The target is a DUF4177 domain-containing protein from Alphaproteobacteria.

Target sequence: MRLWEYRIKQYTYNLHDKNIQKRSRQNYEVEEILSDFGKEGYELVNVITEPILDDKYKNNGEFLRTFFLKKERI

Starting minibinder sequence: MREVLDESFTRREFDRFLDRLFRRMVRAEIARRAGGGPLSAAEIAAIRRNFRRAFDDIRRRIERRLDARAERNRRRQ

Co-folded model of the target and the binder:
Amino acid sequence: MRLWEYRIKQYTYNLHDKNIQKRSRQNYEVEEILSDFGKEGYELVNVITEPILDDKYKNNGEFLRTFFLKKERI
Amino acid sequence: MREVLDESFTRREFDRFLDRLFRRMVRAEIARRAGGGPLSAAEIAAIRRNFRRAFDDIRRRIERRLDARAERNRRRQ
Repeated sequence: MRLWEYRIKQYTYNLHDKNIQKRSRQNYEVEEILSDFGKEGYELVNVITEPILDDKYKNNGEFLRTFFLKKERI
Repeated sequence: MREVLDESFTRREFDRFLDRLFRRMVRAEIARRAGGGPLSAAEIAAIRRNFRRAFDDIRRRIERRLDARAERNRRRQ
């Protein structure tokens, strides 16, 4: 049986940030996160993005992104 | 971007996290749709099946379940 180390990273982001470049910045930050994990030997299993809803179940531009990662231990 | 979580998990903890996430997303989708009126049992079941299929795919990736391509590239150490 192989041994795996599992890691979960979550962060929120908001599409309503005033910076006109926020979409490009968000993609850049995602690429940095994946690069850092790759340097540590982690593989990306999946990414799930879900809207953060208010008490009326409406989205105000805030999202939660969850990275599921694994690394095989020797 | 604001970090909420960055932790290592055992397999059991990882599976529990997936189960909580699955249940949260199903509940949120049911509630979101119910804003337009009550959902039938069939509609609720369809929502659950849709999310279950997506989460089963994640579980298969964790376990590296076989398909023709994954079998050729299998990395069991």

All structures and effects on binding described here are computed rather than measured.

The first mutant combines E3D, D6L, A28V and Q77H and is predicted to impair binding severely. In the starting design, the binder's strand forms salt bridges from E3 to target K9 and from D6 to target R7 and K9, whereas binder A28 only grazes target L53 and binder Q77 makes no lasting contact. The mutant cannot be placed reliably on the target. Shortening one acid and removing the other may be responsible, but the mutations are not separated. The starting design remains the template, the best design so far, on which each new mutant is built.

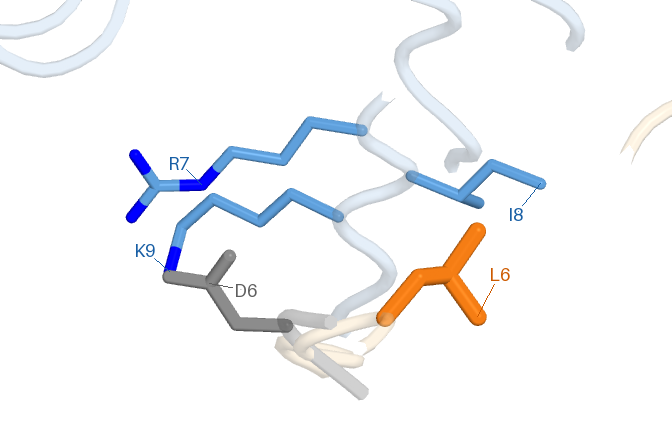
D6L overlaid on the template pose, with the old side chain in gray, the new one in orange and target R7, I8 and K9 in blue. Only one of the repeated predictions is pictured each time, with dashes for its possible hydrogen bonds; a bond that most other predictions lack is treated as absent in the text.

E3L alone is predicted to diminish binding sharply. Leucine cannot form the salt bridge that glutamate makes with target K9, and no dependable binding mode emerges, which suggests that charge pairing matters at this point on the binder's strand.

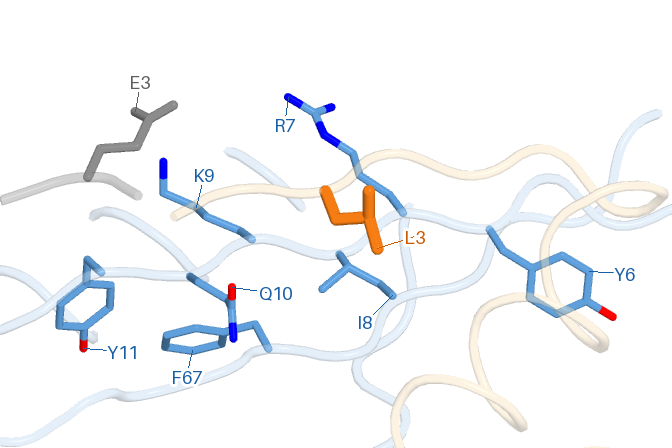
E3L overlaid on the template pose, near target K9, Q10 and Y11.

The mutation D6P is predicted to be highly damaging. Binder D6 pairs with target R7 and K9 and also rests against that lysine; with proline, the complex becomes uncertain. Proline lacks both the charge and a backbone amide hydrogen, so it may disrupt the strand as well as the salt bridges.

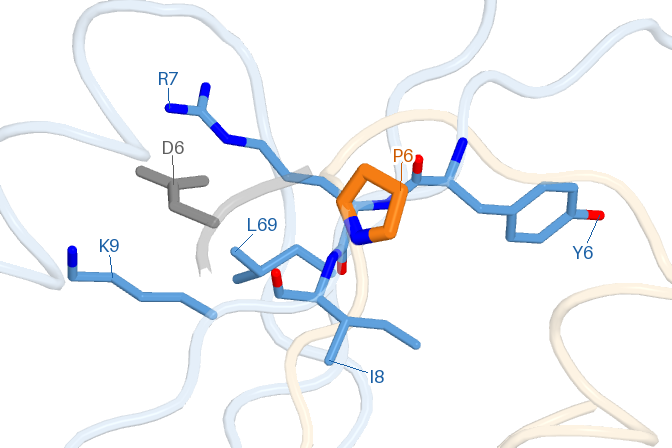
D6P superimposed on the template pose, with target R7, I8 and K9.

With E3F, binding is predicted to be greatly impaired. The acidic partner of target K9 is removed, and the binder finds no well-defined position. An aromatic ring thus appears as unable as leucine to stand in for the carboxylate.

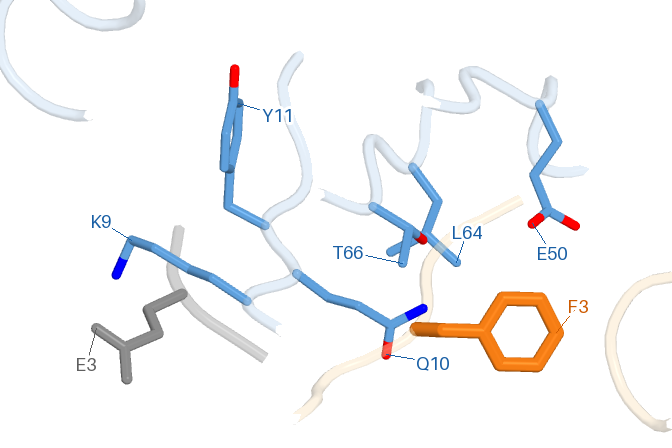
E3F superimposed on the template pose, with target K9, Q10 and Y11.

L21I, in the binder's first helix, is predicted to boost binding substantially. Leucine lies against target I48 and F68; isoleucine keeps these contacts and also reaches target E50 and T66. Because the two side chains are equal in size, the gain probably reflects shape, with branching nearer the backbone fitting this part of the target's sheet more closely. This mutant becomes the template.

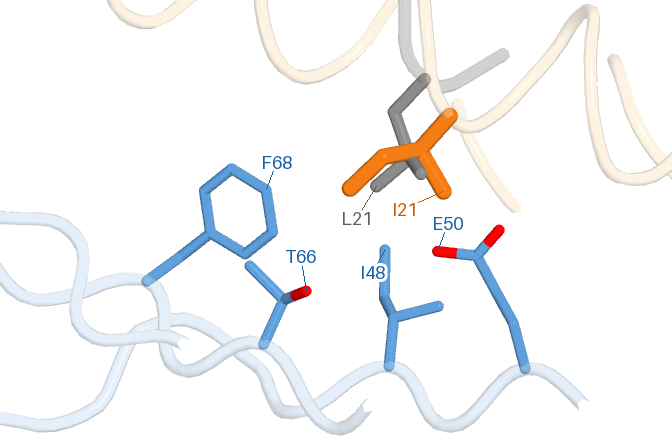
L21I among target I48, E50, T66 and F68.

On this template, D6E is predicted to diminish binding severely. Glutamate retains the charge with which aspartate engages target R7 and K9, yet the mutant has no reliable placement. The extra methylene may disturb the local geometry in this sequence context, although there are no trustworthy new contacts to confirm it.

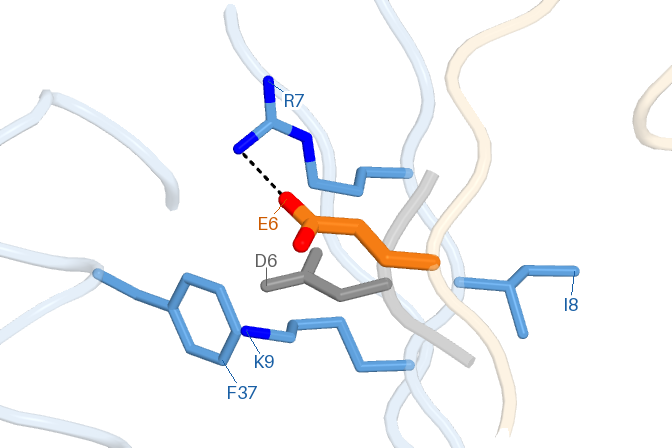
D6E beside target R7, I8, K9 and F37.

The first-helix mutation F17Q is predicted to impair binding. Phenylalanine covers target I8, Q10 and F68, of which glutamine retains only I8. Nearby, binder I21 loses contact with target I48 and T66, although contacts appear elsewhere, including one between binder I58 and target F68. A polar amide seems a poor replacement for the ring on this largely hydrophobic patch.

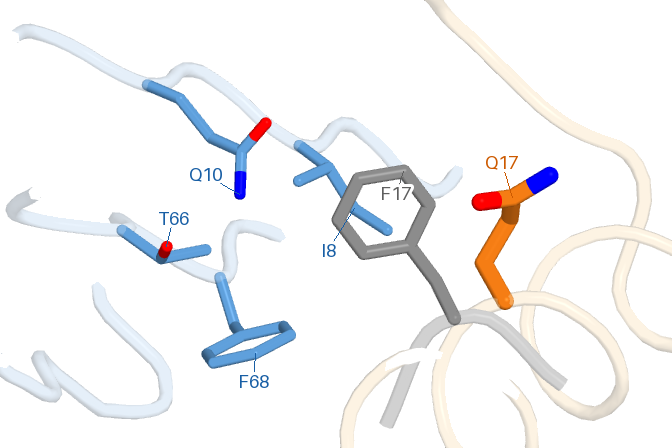
F17Q with target I8, Q10, T66 and F68.

Together, L5N, F55V and R74E are predicted to be very damaging. In the binder's strand, N5 preserves the packing and backbone pairing of leucine and adds a hydrogen bond to target Q10, while R74E removes a positive charge from the vicinity of target R2. In the second helix, however, V55 no longer reaches target I48 as phenylalanine does, and binder F17 and I21 lose contact with target Q10 and T66, respectively. Lost packing may outweigh the polar gains, but no single mutation can be blamed.

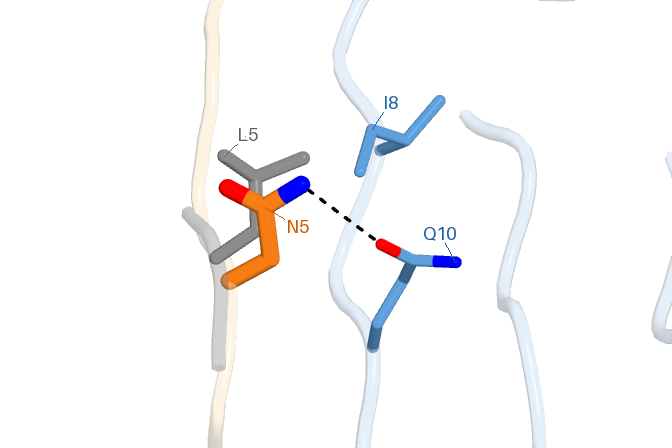
L5N next to target I8 and Q10.

The mutant carrying F9I, I21V and I58V is predicted to diminish binding greatly. In the template, binder F9 touches target I8, binder I21 sits among target I48, E50, T66 and F68, and binder I58 meets target N46 and I48. Each replacement is smaller, and the model yields no credible complex. Trimming several hydrophobic side chains at once may leave the interface underfilled, though their individual contributions are unknown.

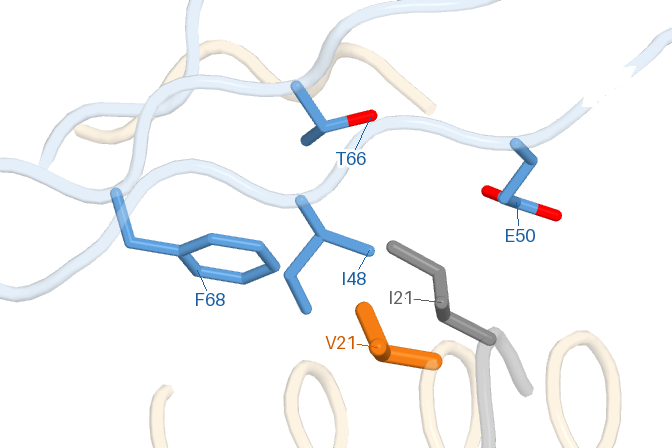
I21V overlaid on the template pose, with target I48, E50, T66 and F68.

R11L, near the start of the first helix, is predicted to impair binding. Both arginine and leucine lie against target Y6, so the contacts do not explain the difference. Arginine can interact with a tyrosine through its charged guanidinium group, a possible advantage that leucine lacks.

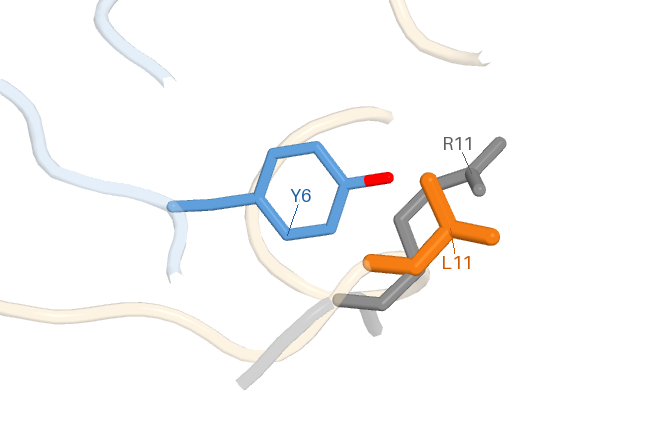
R11L beside target Y6.

For E7V, the prediction is a steep loss of binding. This strand position hydrogen bonds to target I8 through its backbone, and valine keeps that bond. The losses lie elsewhere: binder L5 leaves the side chain of target I8, and the backbone of binder I62 no longer bonds to target K70. An indirect shift is plausible, but these changes hardly account for so large an effect.

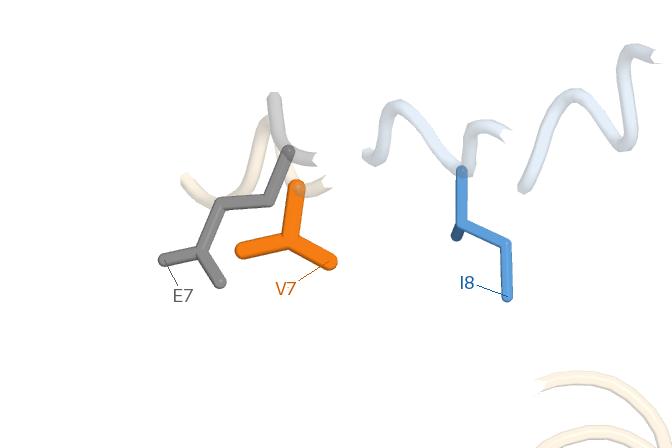
E7V alongside target I8.

R11Q is predicted to be severely damaging. Glutamine replaces the arginine resting on target Y6, and the binder's position becomes uncertain. Since neither a hydrophobic nor a neutral polar residue substitutes well here, the length or positive charge of arginine probably matters.

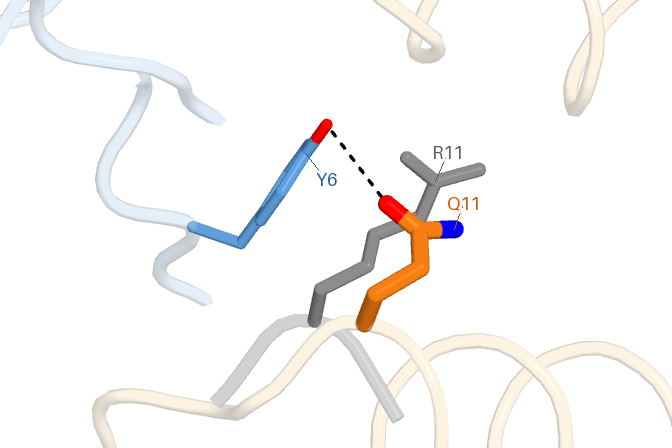
R11Q beside target Y6.

Combining F17S, L18F, L66I and R74N is predicted to impair binding drastically. In the template, binder F17 and L18 both contact target F68, whereas binder L66 only brushes target E43 and binder R74 lies near the like-charged target R2. No dependable arrangement is found for the mutant. Loss of the ring at position 17 is a reasonable suspect given F17Q, but added bulk at position 18 or the other mutations could contribute.

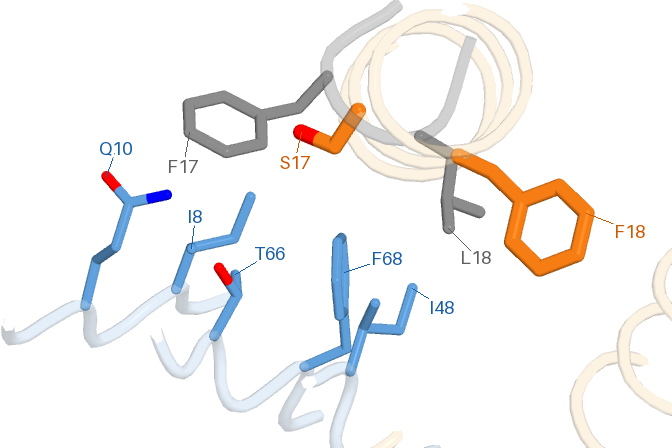
F17S and L18F superimposed on the template pose, with target I8, Q10, I48, T66 and F68.

A mutant with E3F, F17M and E71Q is predicted to diminish binding strongly. It removes the acid at binder position 3 that pairs with target K9 and the ring that covers target I8, Q10 and F68; binder E71 has no persistent partner. The resulting complex is too uncertain to interpret. E3F is highly damaging on its own in the starting design and may suffice to explain this result.

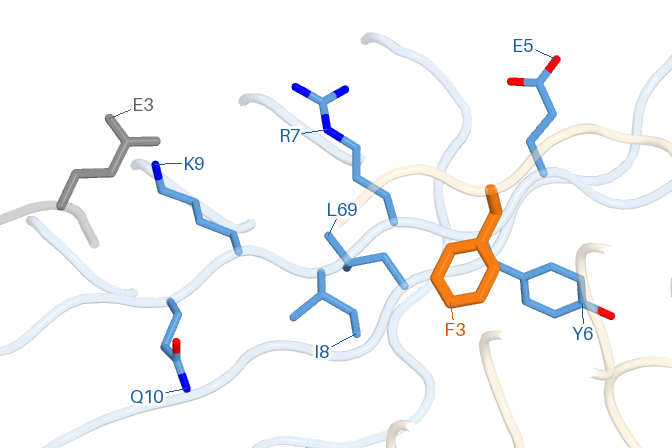
E3F overlaid on the template pose, near target R7, I8, K9 and Q10.

The combination of F9Y, I21V and I62A is predicted to improve binding. In the loop after the binder's strand, Y9 keeps the backbone hydrogen bond to target Y6 and the packing against target I8. Binder V21 retains only target I48 among the partners of isoleucine, and binder L5 loses its packing on target I8. At the end of the second helix, the backbone of A62 bonds to target Y6, whereas that of I62 bonds to target K70. The smaller alanine may let this helix settle differently, but the contacts do not clearly explain the gain, and no mutation is isolated. All three are carried into the new template.

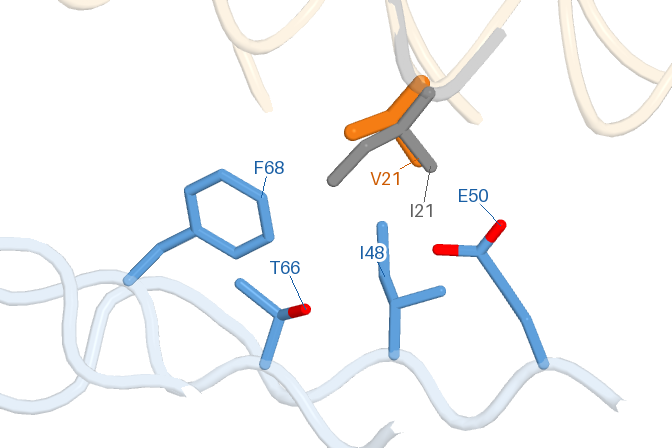
I21V among target I48, E50, T66 and F68.

In this background, F17T is predicted to be highly damaging. Threonine still touches target I8 and F68, as phenylalanine does, and some packing is even gained elsewhere, so the contacts alone do not explain the result. Taken with F17Q, it suggests that this site needs a broad nonpolar surface, which a small, partly polar side chain cannot supply.

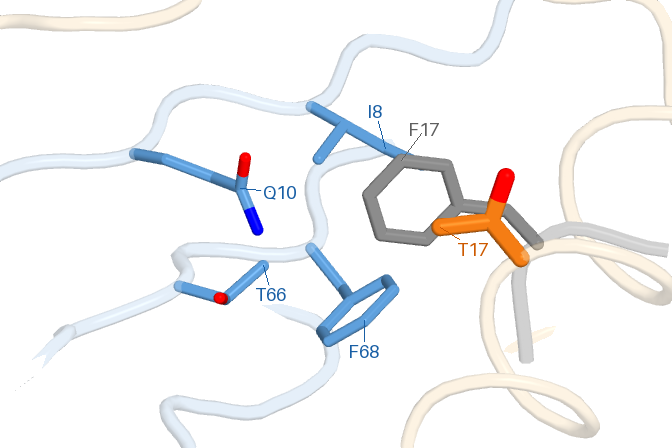
F17T with target I8, Q10, T66 and F68.

Introduced together, D6E, E7R, Y9V and V21I are predicted to be advantageous. Binder E6 preserves the salt bridges to target R7 and K9 and additionally reaches target F37, while binder R7 maintains the backbone pairing with target I8. Binder V9 keeps the contacts of tyrosine and adds packing against target Y6, and the restored I21 regains target E50, T66 and F68. Elsewhere, binder L5, S8 and F14 gain contacts with target I8, R7 and V45, respectively, while binder M1 and E3 lose some of theirs. The return of isoleucine agrees with the L21I result, but credit cannot be assigned to it alone. Notably, D6E is very damaging by itself on an earlier template, so its effect appears to depend on the surrounding sequence. All four mutations are retained.

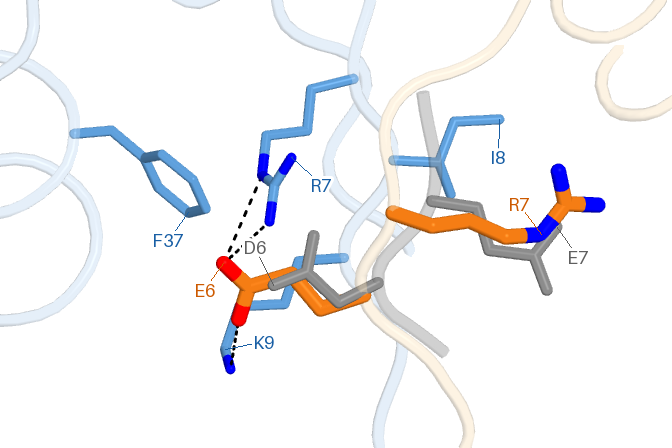
D6E and E7R with target R7, I8, K9 and F37.

This last mutant is the best design overall. It differs from the start by D6E, E7R, F9V, L21I and I62A, is predicted to bind far better, and has a confidently modelled interface.

Final minibinder sequence: MREVLERSVTRREFDRFLDRIFRRMVRAEIARRAGGGPLSAAEIAAIRRNFRRAFDDIRRRAERRLDARAERNRRRQ

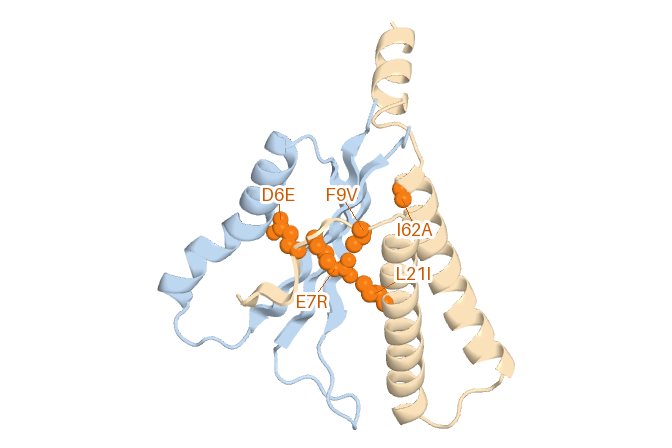
The final complex, with the target in pale blue, the binder in pale orange and side chains that differ from the start as orange spheres.

Against this target, the predictions favor a binder that pairs a strand with the backbone of target Y6, I8, Q10 and T12 and lays helices across the adjoining sheet. Along that strand, they favor glutamate at binder position 3, facing target K9, and an acid at position 6, facing target R7 and K9, with the choice of aspartate or glutamate depending on context. Hydrophobic residues at binder position 3, proline at 6 and valine at 7 are all strongly disfavored. Position 7 carries a long side chain of either charge in the better designs, and position 9 accommodates phenylalanine, tyrosine or valine in suitable combinations.

On the binder's first helix, the predictions favor arginine at position 11 against target Y6, phenylalanine at 17 over target I8 and F68, and isoleucine at 21 among target I48, E50, T66 and F68, the last being the only gain traced to a single mutation. Binder F14, L18, F55 and I58 complete the hydrophobic face, with a salt bridge from binder R24 to target E50 at its edge. Smaller polar residues at position 17 and uncharged replacements at 11 are best avoided, and shrinking positions 55 or 58 warrants caution, although both changes are tested only in combination.